Student: What is the target?

Tutor: An allophanate hydrolase-related protein from Actinomycetes, possibly just one domain of it. The binder is a nanobody.

Student: Here is the target sequence: MGVFTQRGSSPVPPFASVTDATFLGPVRTAPRYRFWSFRDEFPGLEAVDADGWSVPGELYAVSYVVLRDRLLPLEPPELELSVIELADGSGSLSMRVRANVLAGAVEIRHPDGWLGHLAARNGS

And the starting nanobody, numbered sequentially along the chain: QVQLVESGGGLVQAGDSLRLSCAASGLTGSIYAMGWFRQAPGREREFVASILWSTGNTYGTDSVKGRFAISRDNAKNTMYLQMNSLKPEDTAVYYCAAYIEIDEEELTEYWGQGTQVTVSS

The predicted pose of the binder on its target:
Amino acid sequence: MGVFTQRGSSPVPPFASVTDATFLGPVRTAPRYRFWSFRDEFPGLEAVDADGWSVPGELYAVSYVVLRDRLLPLEPPELELSVIELADGSGSLSMRVRANVLAGAVEIRHPDGWLGHLAARNGS
Amino acid sequence: QVQLVESGGGLVQAGDSLRLSCAASGLTGSIYAMGWFRQAPGREREFVASILWSTGNTYGTDSVKGRFAISRDNAKNTMYLQMNSLKPEDTAVYYCAAYIEIDEEELTEYWGQGTQVTVSS
Repeated sequence: MGVFTQRGSSPVPPFASVTDATFLGPVRTAPRYRFWSFRDEFPGLEAVDADGWSVPGELYAVSYVVLRDRLLPLEPPELELSVIELADGSGSLSMRVRANVLAGAVEIRHPDGWLGHLAARNGS
Repeated sequence: QVQLVESGGGLVQAGDSLRLSCAASGLTGSIYAMGWFRQAPGREREFVASILWSTGNTYGTDSVKGRFAISRDNAKNTMYLQMNSLKPEDTAVYYCAAYIEIDEEELTEYWGQGTQVTVSS
């Protein structure tokens, strides 16, 4: 099954282990999402009706066993596993923000997404 | 006993084309996806392109978009990479990868031996 995520997020991305996931390539979301940083440790997607954009990320193939045993136990309390829409109209699993978690989050508007956001903080 | 056999590599000049093939045999399950990676001397292996087997959806890195095209032949369990307008920067060993699904619970990754592509200026 396909999982959309971002390199360099914390907790350790599920794809840090070579045996846990298979990289399928760079992709973007449909233009229906806002993107949020939680303490610059991990990002999350917010599905929206207006003012969304196509967030860049990476698509990985994982088995059901890897999802159940390696990915879900590491889920931070601010996020939940959901289905999102990719730019080509297909669906993918990804981590979406839960209700009422955004009070401490910082919106990411960098066109290069998570890594661009992190790099701009260090360079500014 | 899953085996991936690459072919089609070689020495060419800048601007030329090559077509790589990767044939999968000895399958213990169904192909979920296949992909091409490459590694130049002194560099880390990098993703080139991939294809989902059931849908034919393709993904590719930006540096090859418009020049390389990935495709498959389901009946032959074979993936292809058409490489056009080759540049010296495309010089690398190209590796085939296959992601084989056994039931809905196991996904196993296999690699070919690699095929050399050398593009002279």

Where is the site?

Tutor: It centres on the target's strand residues T22 to V27, L59, A61 and V62. The nanobody's framework F47 lies across F23 to P26. In CDR2, S50 hydrogen-bonds to the backbone of L24, while L52 and Y59 pack against that residue. Y32 in CDR1 meets A61, and CDR3 reaches T22, A61 and V62. All structures and outcomes here are computed, so experiments might tell a different story.

Student: What does Y59H do?

Tutor: It is predicted to be very damaging. The binder's tyrosine rests on the target's L24, V27 and L59, and with histidine no reliable pose emerges. A smaller, more polar ring probably covers this hydrophobic patch poorly. The starting design remains the current lead.

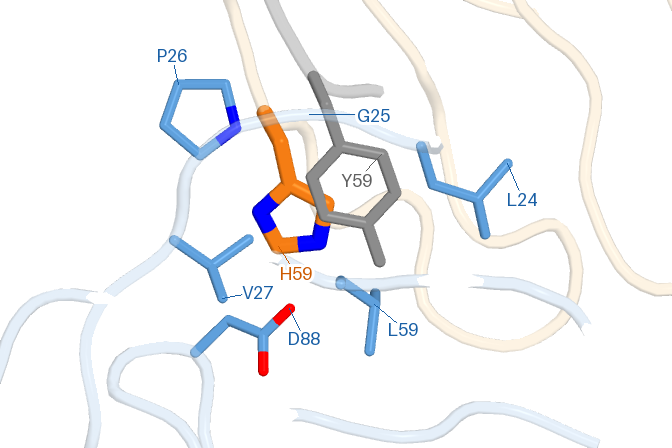
Y59H beside target L24, V27 and L59, with the old side chain gray, the new one orange and target residues blue. Only one of the repeated predictions is pictured each time, with dashes for its possible hydrogen bonds; only those that persist from model to model count as bonds in the text.

Student: And Y99I, in CDR3?

Tutor: Predicted binding is improved, and this mutant becomes the current lead. Both side chains pack against the target's T22, so the contacts alone don't explain the gain. Compact, branched isoleucine may simply fit the space better.

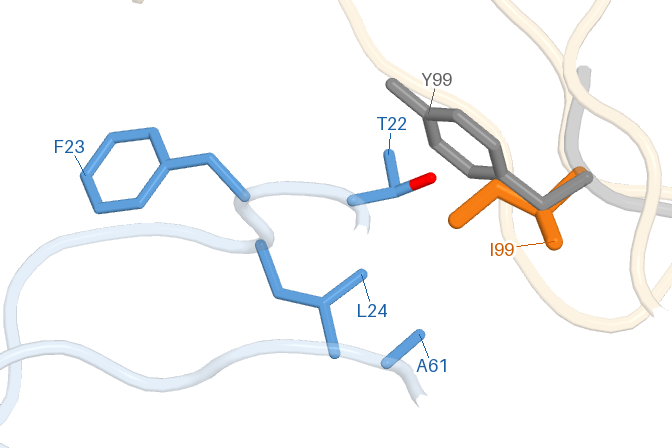
Y99I near target T22, F23, L24 and A61.

Student: How about N57G, I99R and E109Y together?

Tutor: That mutant ranks far worse. In the current lead, I99 sits against the target's T22, E109 grazes it, and N57 in CDR2 brushes D88 and S90. The mutant has no dependable placement. A long, charged arginine may suit the isoleucine's spot badly, but any of the three mutations could be responsible.

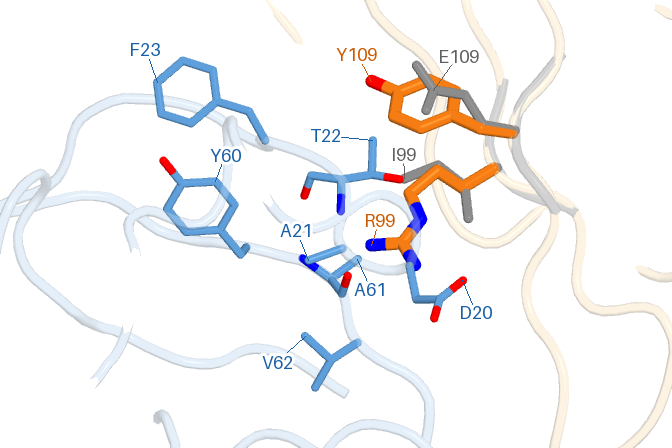
I99R and E109Y laid onto the earlier design's pose, near target D20, T22 and A61.

Student: What about I99F?

Tutor: The predicted effect is negative, so I99 stays. Phenylalanine keeps the contact with target T22 and adds L24, but the binder's L107 loses touch with target S63. As tyrosine also ranks below isoleucine, an aromatic ring here may be bulky enough to disturb the rest of CDR3.

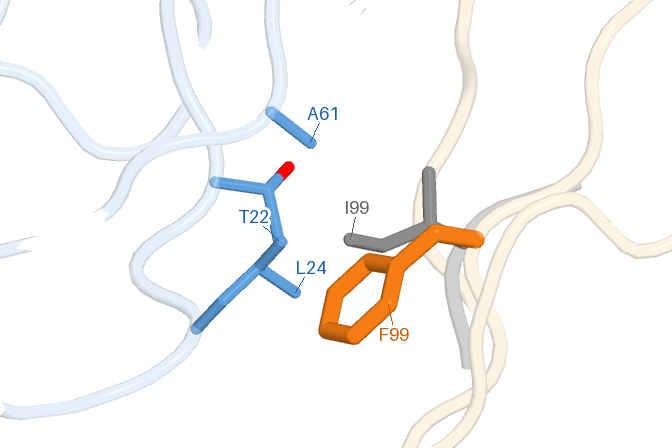
I99F with target T22, L24 and A61.

Student: What happens with L107Y?

Tutor: Predicted binding is sharply reduced, and the current lead stands. This CDR3 leucine lies against the target's A61, V62 and S63. With tyrosine the complex can't be modelled confidently, which leaves no new contacts to explain the loss.

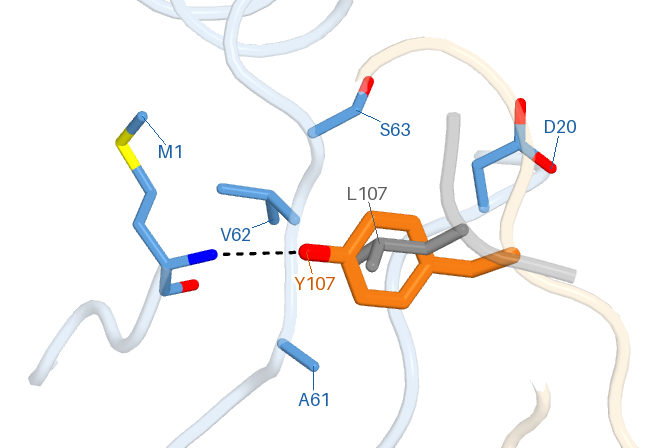
L107Y near target M1, A61, V62 and S63.

Student: And L107Y together with E109K?

Tutor: The pair is predicted to be advantageous, and both mutations join the current lead. Y107 keeps the leucine's contacts and adds a hydrogen bond to the backbone of target M1. K109 packs against target T22, which the glutamate only skimmed. Since L107Y alone fares so badly, the tyrosine seems to depend on its neighbour, perhaps because lysine steadies the loop. E109K is not examined alone, so the pair shares the credit.

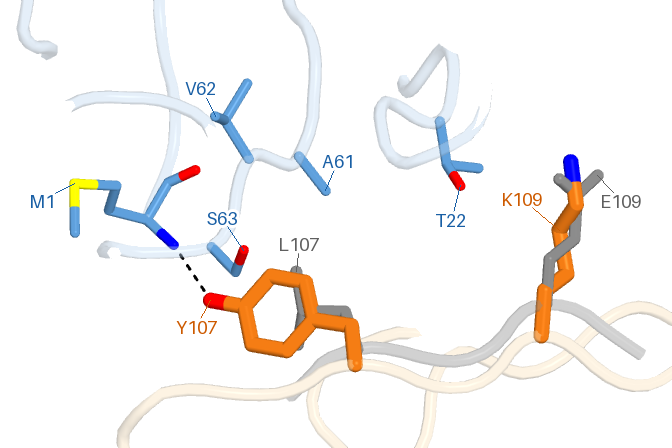
L107Y and E109K with target M1, T22, A61, V62 and S63.

Student: What does E105S do?

Tutor: It is predicted to be tolerated, with no real gain, so it isn't carried forward. The CDR3 glutamate leans on the target's helical residue Y64, whereas serine touches V65 instead. The negative charge appears dispensable here.

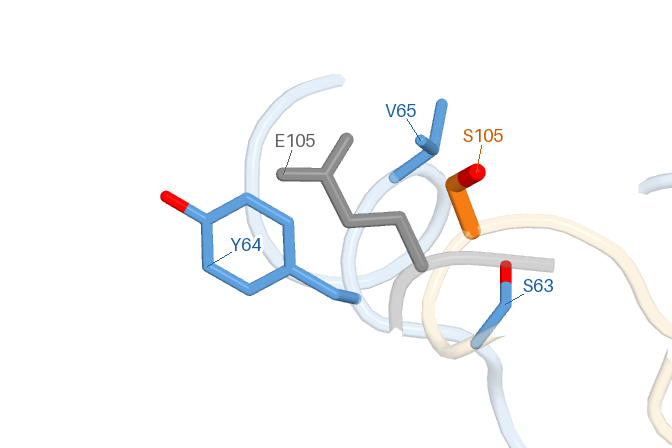
E105S beside target S63, Y64 and V65.

Student: How do Y59R and K109S fare together?

Tutor: They rank far worse than the current lead. The binder's Y59 had covered target V27 and L59, and K109 had covered T22; now there is no convincing pose. Arginine brings charge to a hydrophobic patch, and serine may be too short to reach T22. Either could account for the drop.

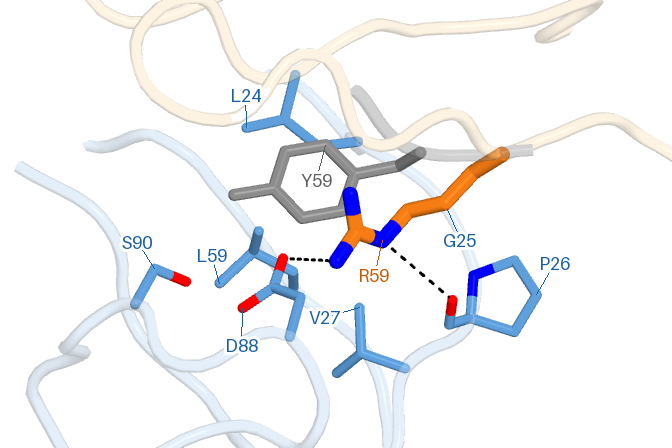
Y59R near target L24, V27, L59 and D88.

Student: What about Y32F, in CDR1?

Tutor: The predicted effect is strongly negative, so Y32 is kept. In the current lead it hydrogen-bonds to the backbone of the target's M1 and G2 and packs against M1 and A61. Phenylalanine retains only A61. Elsewhere the binder's Y107 loses target V62, and a new hydrogen bond from its N57 to target D88 doesn't compensate. The mutation removes just a hydroxyl, which suggests that this group anchors the start of the target chain.

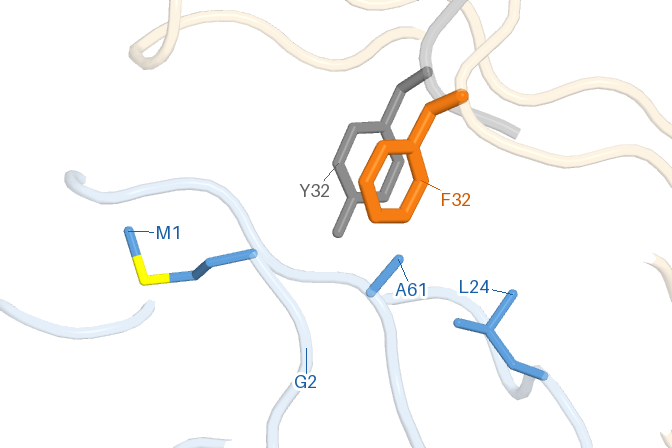
Y32F with target M1, G2 and A61.

Student: And Y32W with I99L and K109A?

Tutor: Predicted binding is greatly reduced, and none is adopted. The original residues engage the target's M1, G2, A61 and T22, but the mutant finds no trustworthy pose. Tryptophan is bulkier and lacks the hydroxyl, leucine branches differently, and alanine has little reach. Their effects can't be separated.

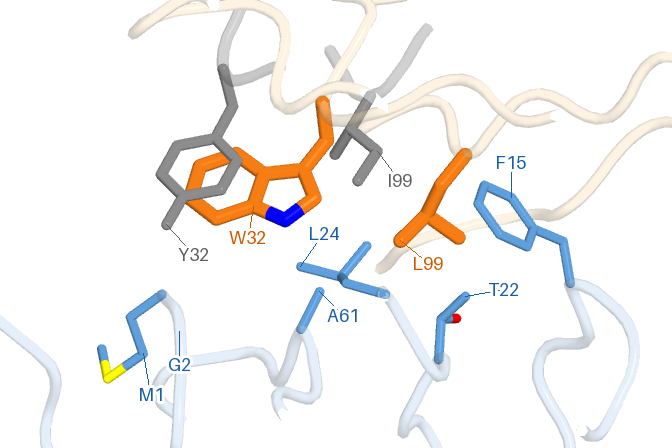
Y32W and I99L near target M1, G2, T22 and A61.

Student: What does L52E do?

Tutor: It is predicted to be severely damaging, so L52 stays. The binder's leucine packs against target L24, and with glutamate the binding geometry becomes uncertain. Burying a carboxylate against a hydrophobic side chain is probably costly.

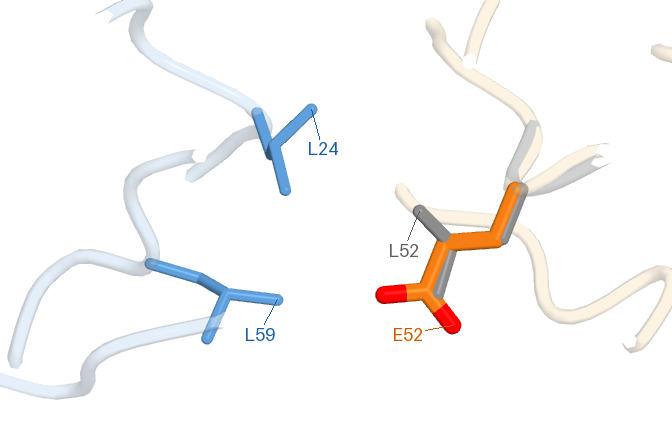
L52E laid onto the earlier design's pose, beside target L24 and L59.

Student: How about Y32L?

Tutor: This mutant ranks far below the current lead and has no reliable pose. Leucine is hydrophobic, but its side chain can't reproduce tyrosine's hydrogen bonds to target M1 and G2, and it offers A61 no ring.

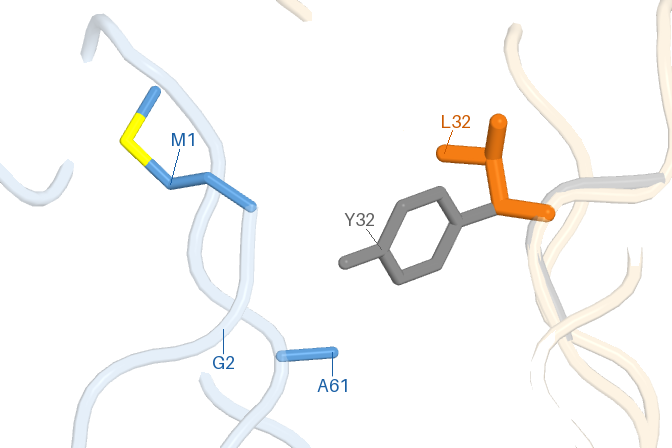
Y32L laid onto the earlier design's pose, near target M1, G2 and A61.

Student: And Y32D?

Tutor: The predicted effect is heavily negative, so the current lead is unchanged. No confident complex emerges. Aspartate is polar, but it is probably too short to reach the backbone of target M1 and G2, and it puts a charge near A61. The position seems to need both ring and hydroxyl.

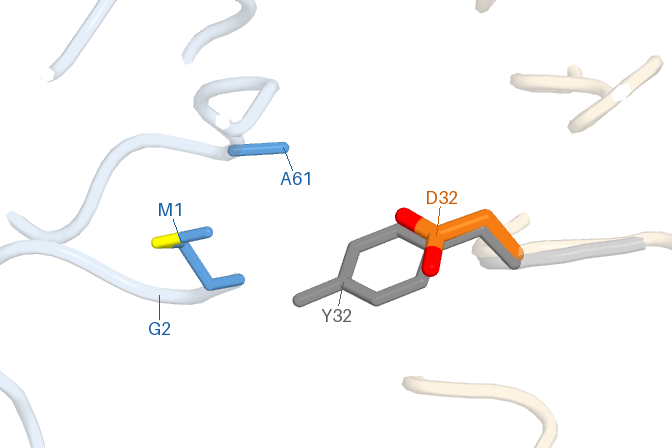
Y32D laid onto the earlier design's pose, near target M1, G2 and A61.

Student: What about D103N, E105L and T108E, all in CDR3?

Tutor: Predicted binding is improved, and all three enter the current lead. Where E105 packed against target Y64, L105 makes backbone-to-backbone hydrogen bonds with Y64 and V65. Positions 103 and 108 have no lasting target contact before or after. Main-chain bonds suggest that the loop has settled differently, which any of these mutations could bring about.

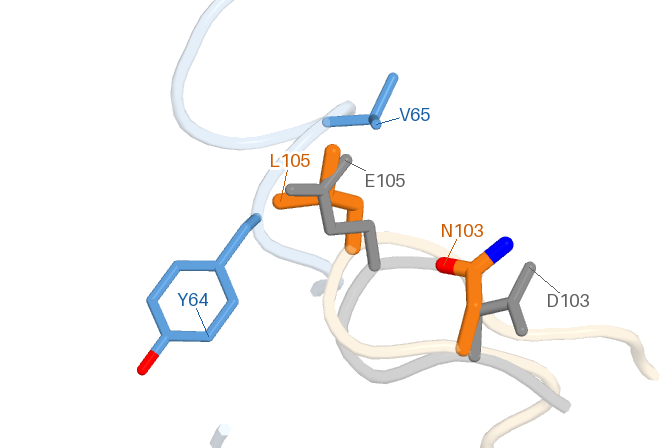
E105L and D103N near target Y64 and V65.

Student: What happens with Y107L, restoring the leucine?

Tutor: It ranks worse, so Y107 stays. Leucine still lies against the target's A61, V62 and S63, but the hydrogen bond to M1 disappears. The binder's L105 gains packing on target V65, while its L52 loses L24. With K109 present, tyrosine's hydroxyl appears useful.

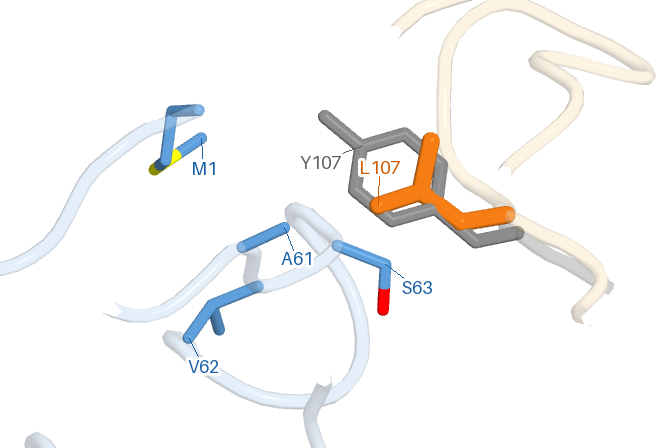
Y107L with target M1, A61, V62 and S63.

Student: Which design is best overall?

Tutor: The one carrying Y99I, D103N, E105L, L107Y, T108E and E109K. It ranks far better than the start, and its predicted interface is confident. Its sequence is: QVQLVESGGGLVQAGDSLRLSCAASGLTGSIYAMGWFRQAPGREREFVASILWSTGNTYGTDSVKGRFAISRDNAKNTMYLQMNSLKPEDTAVYYCAAIIEINELEYEKYWGQGTQVTVSS

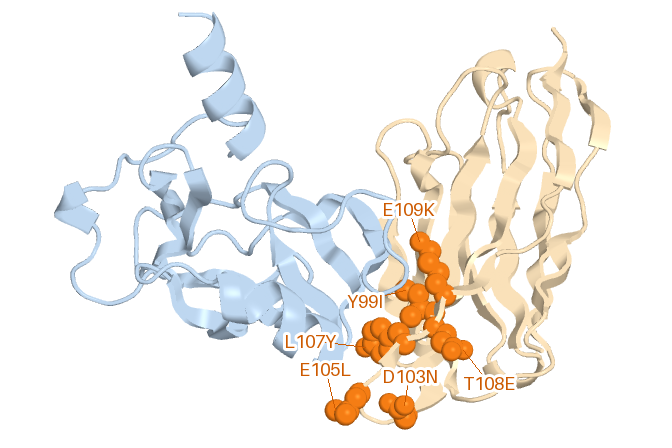
The whole final complex, with the target pale blue, the binder pale orange and side chains that differ from the start as orange spheres.

Student: So what does this target want from a binder?

Tutor: The predictions favor hydrophobic cover for the target's L24, V27 and L59, supplied by the binder's L52 and Y59. F47 and S50 hold the same strand, though neither is varied. They favor tyrosine at binder position 32, bonding to the backbone at the target's N-terminus, and another at 107 when K109 accompanies it. Against target T22 they prefer compact isoleucine at 99, with K109 alongside. The best design also bonds the backbone of binder residue 105 to target Y64 and V65.

They disfavor aromatic rings at binder position 99, a negative charge at 52, histidine at 59, any of the tested replacements for Y32, and Y107 while E109 remains.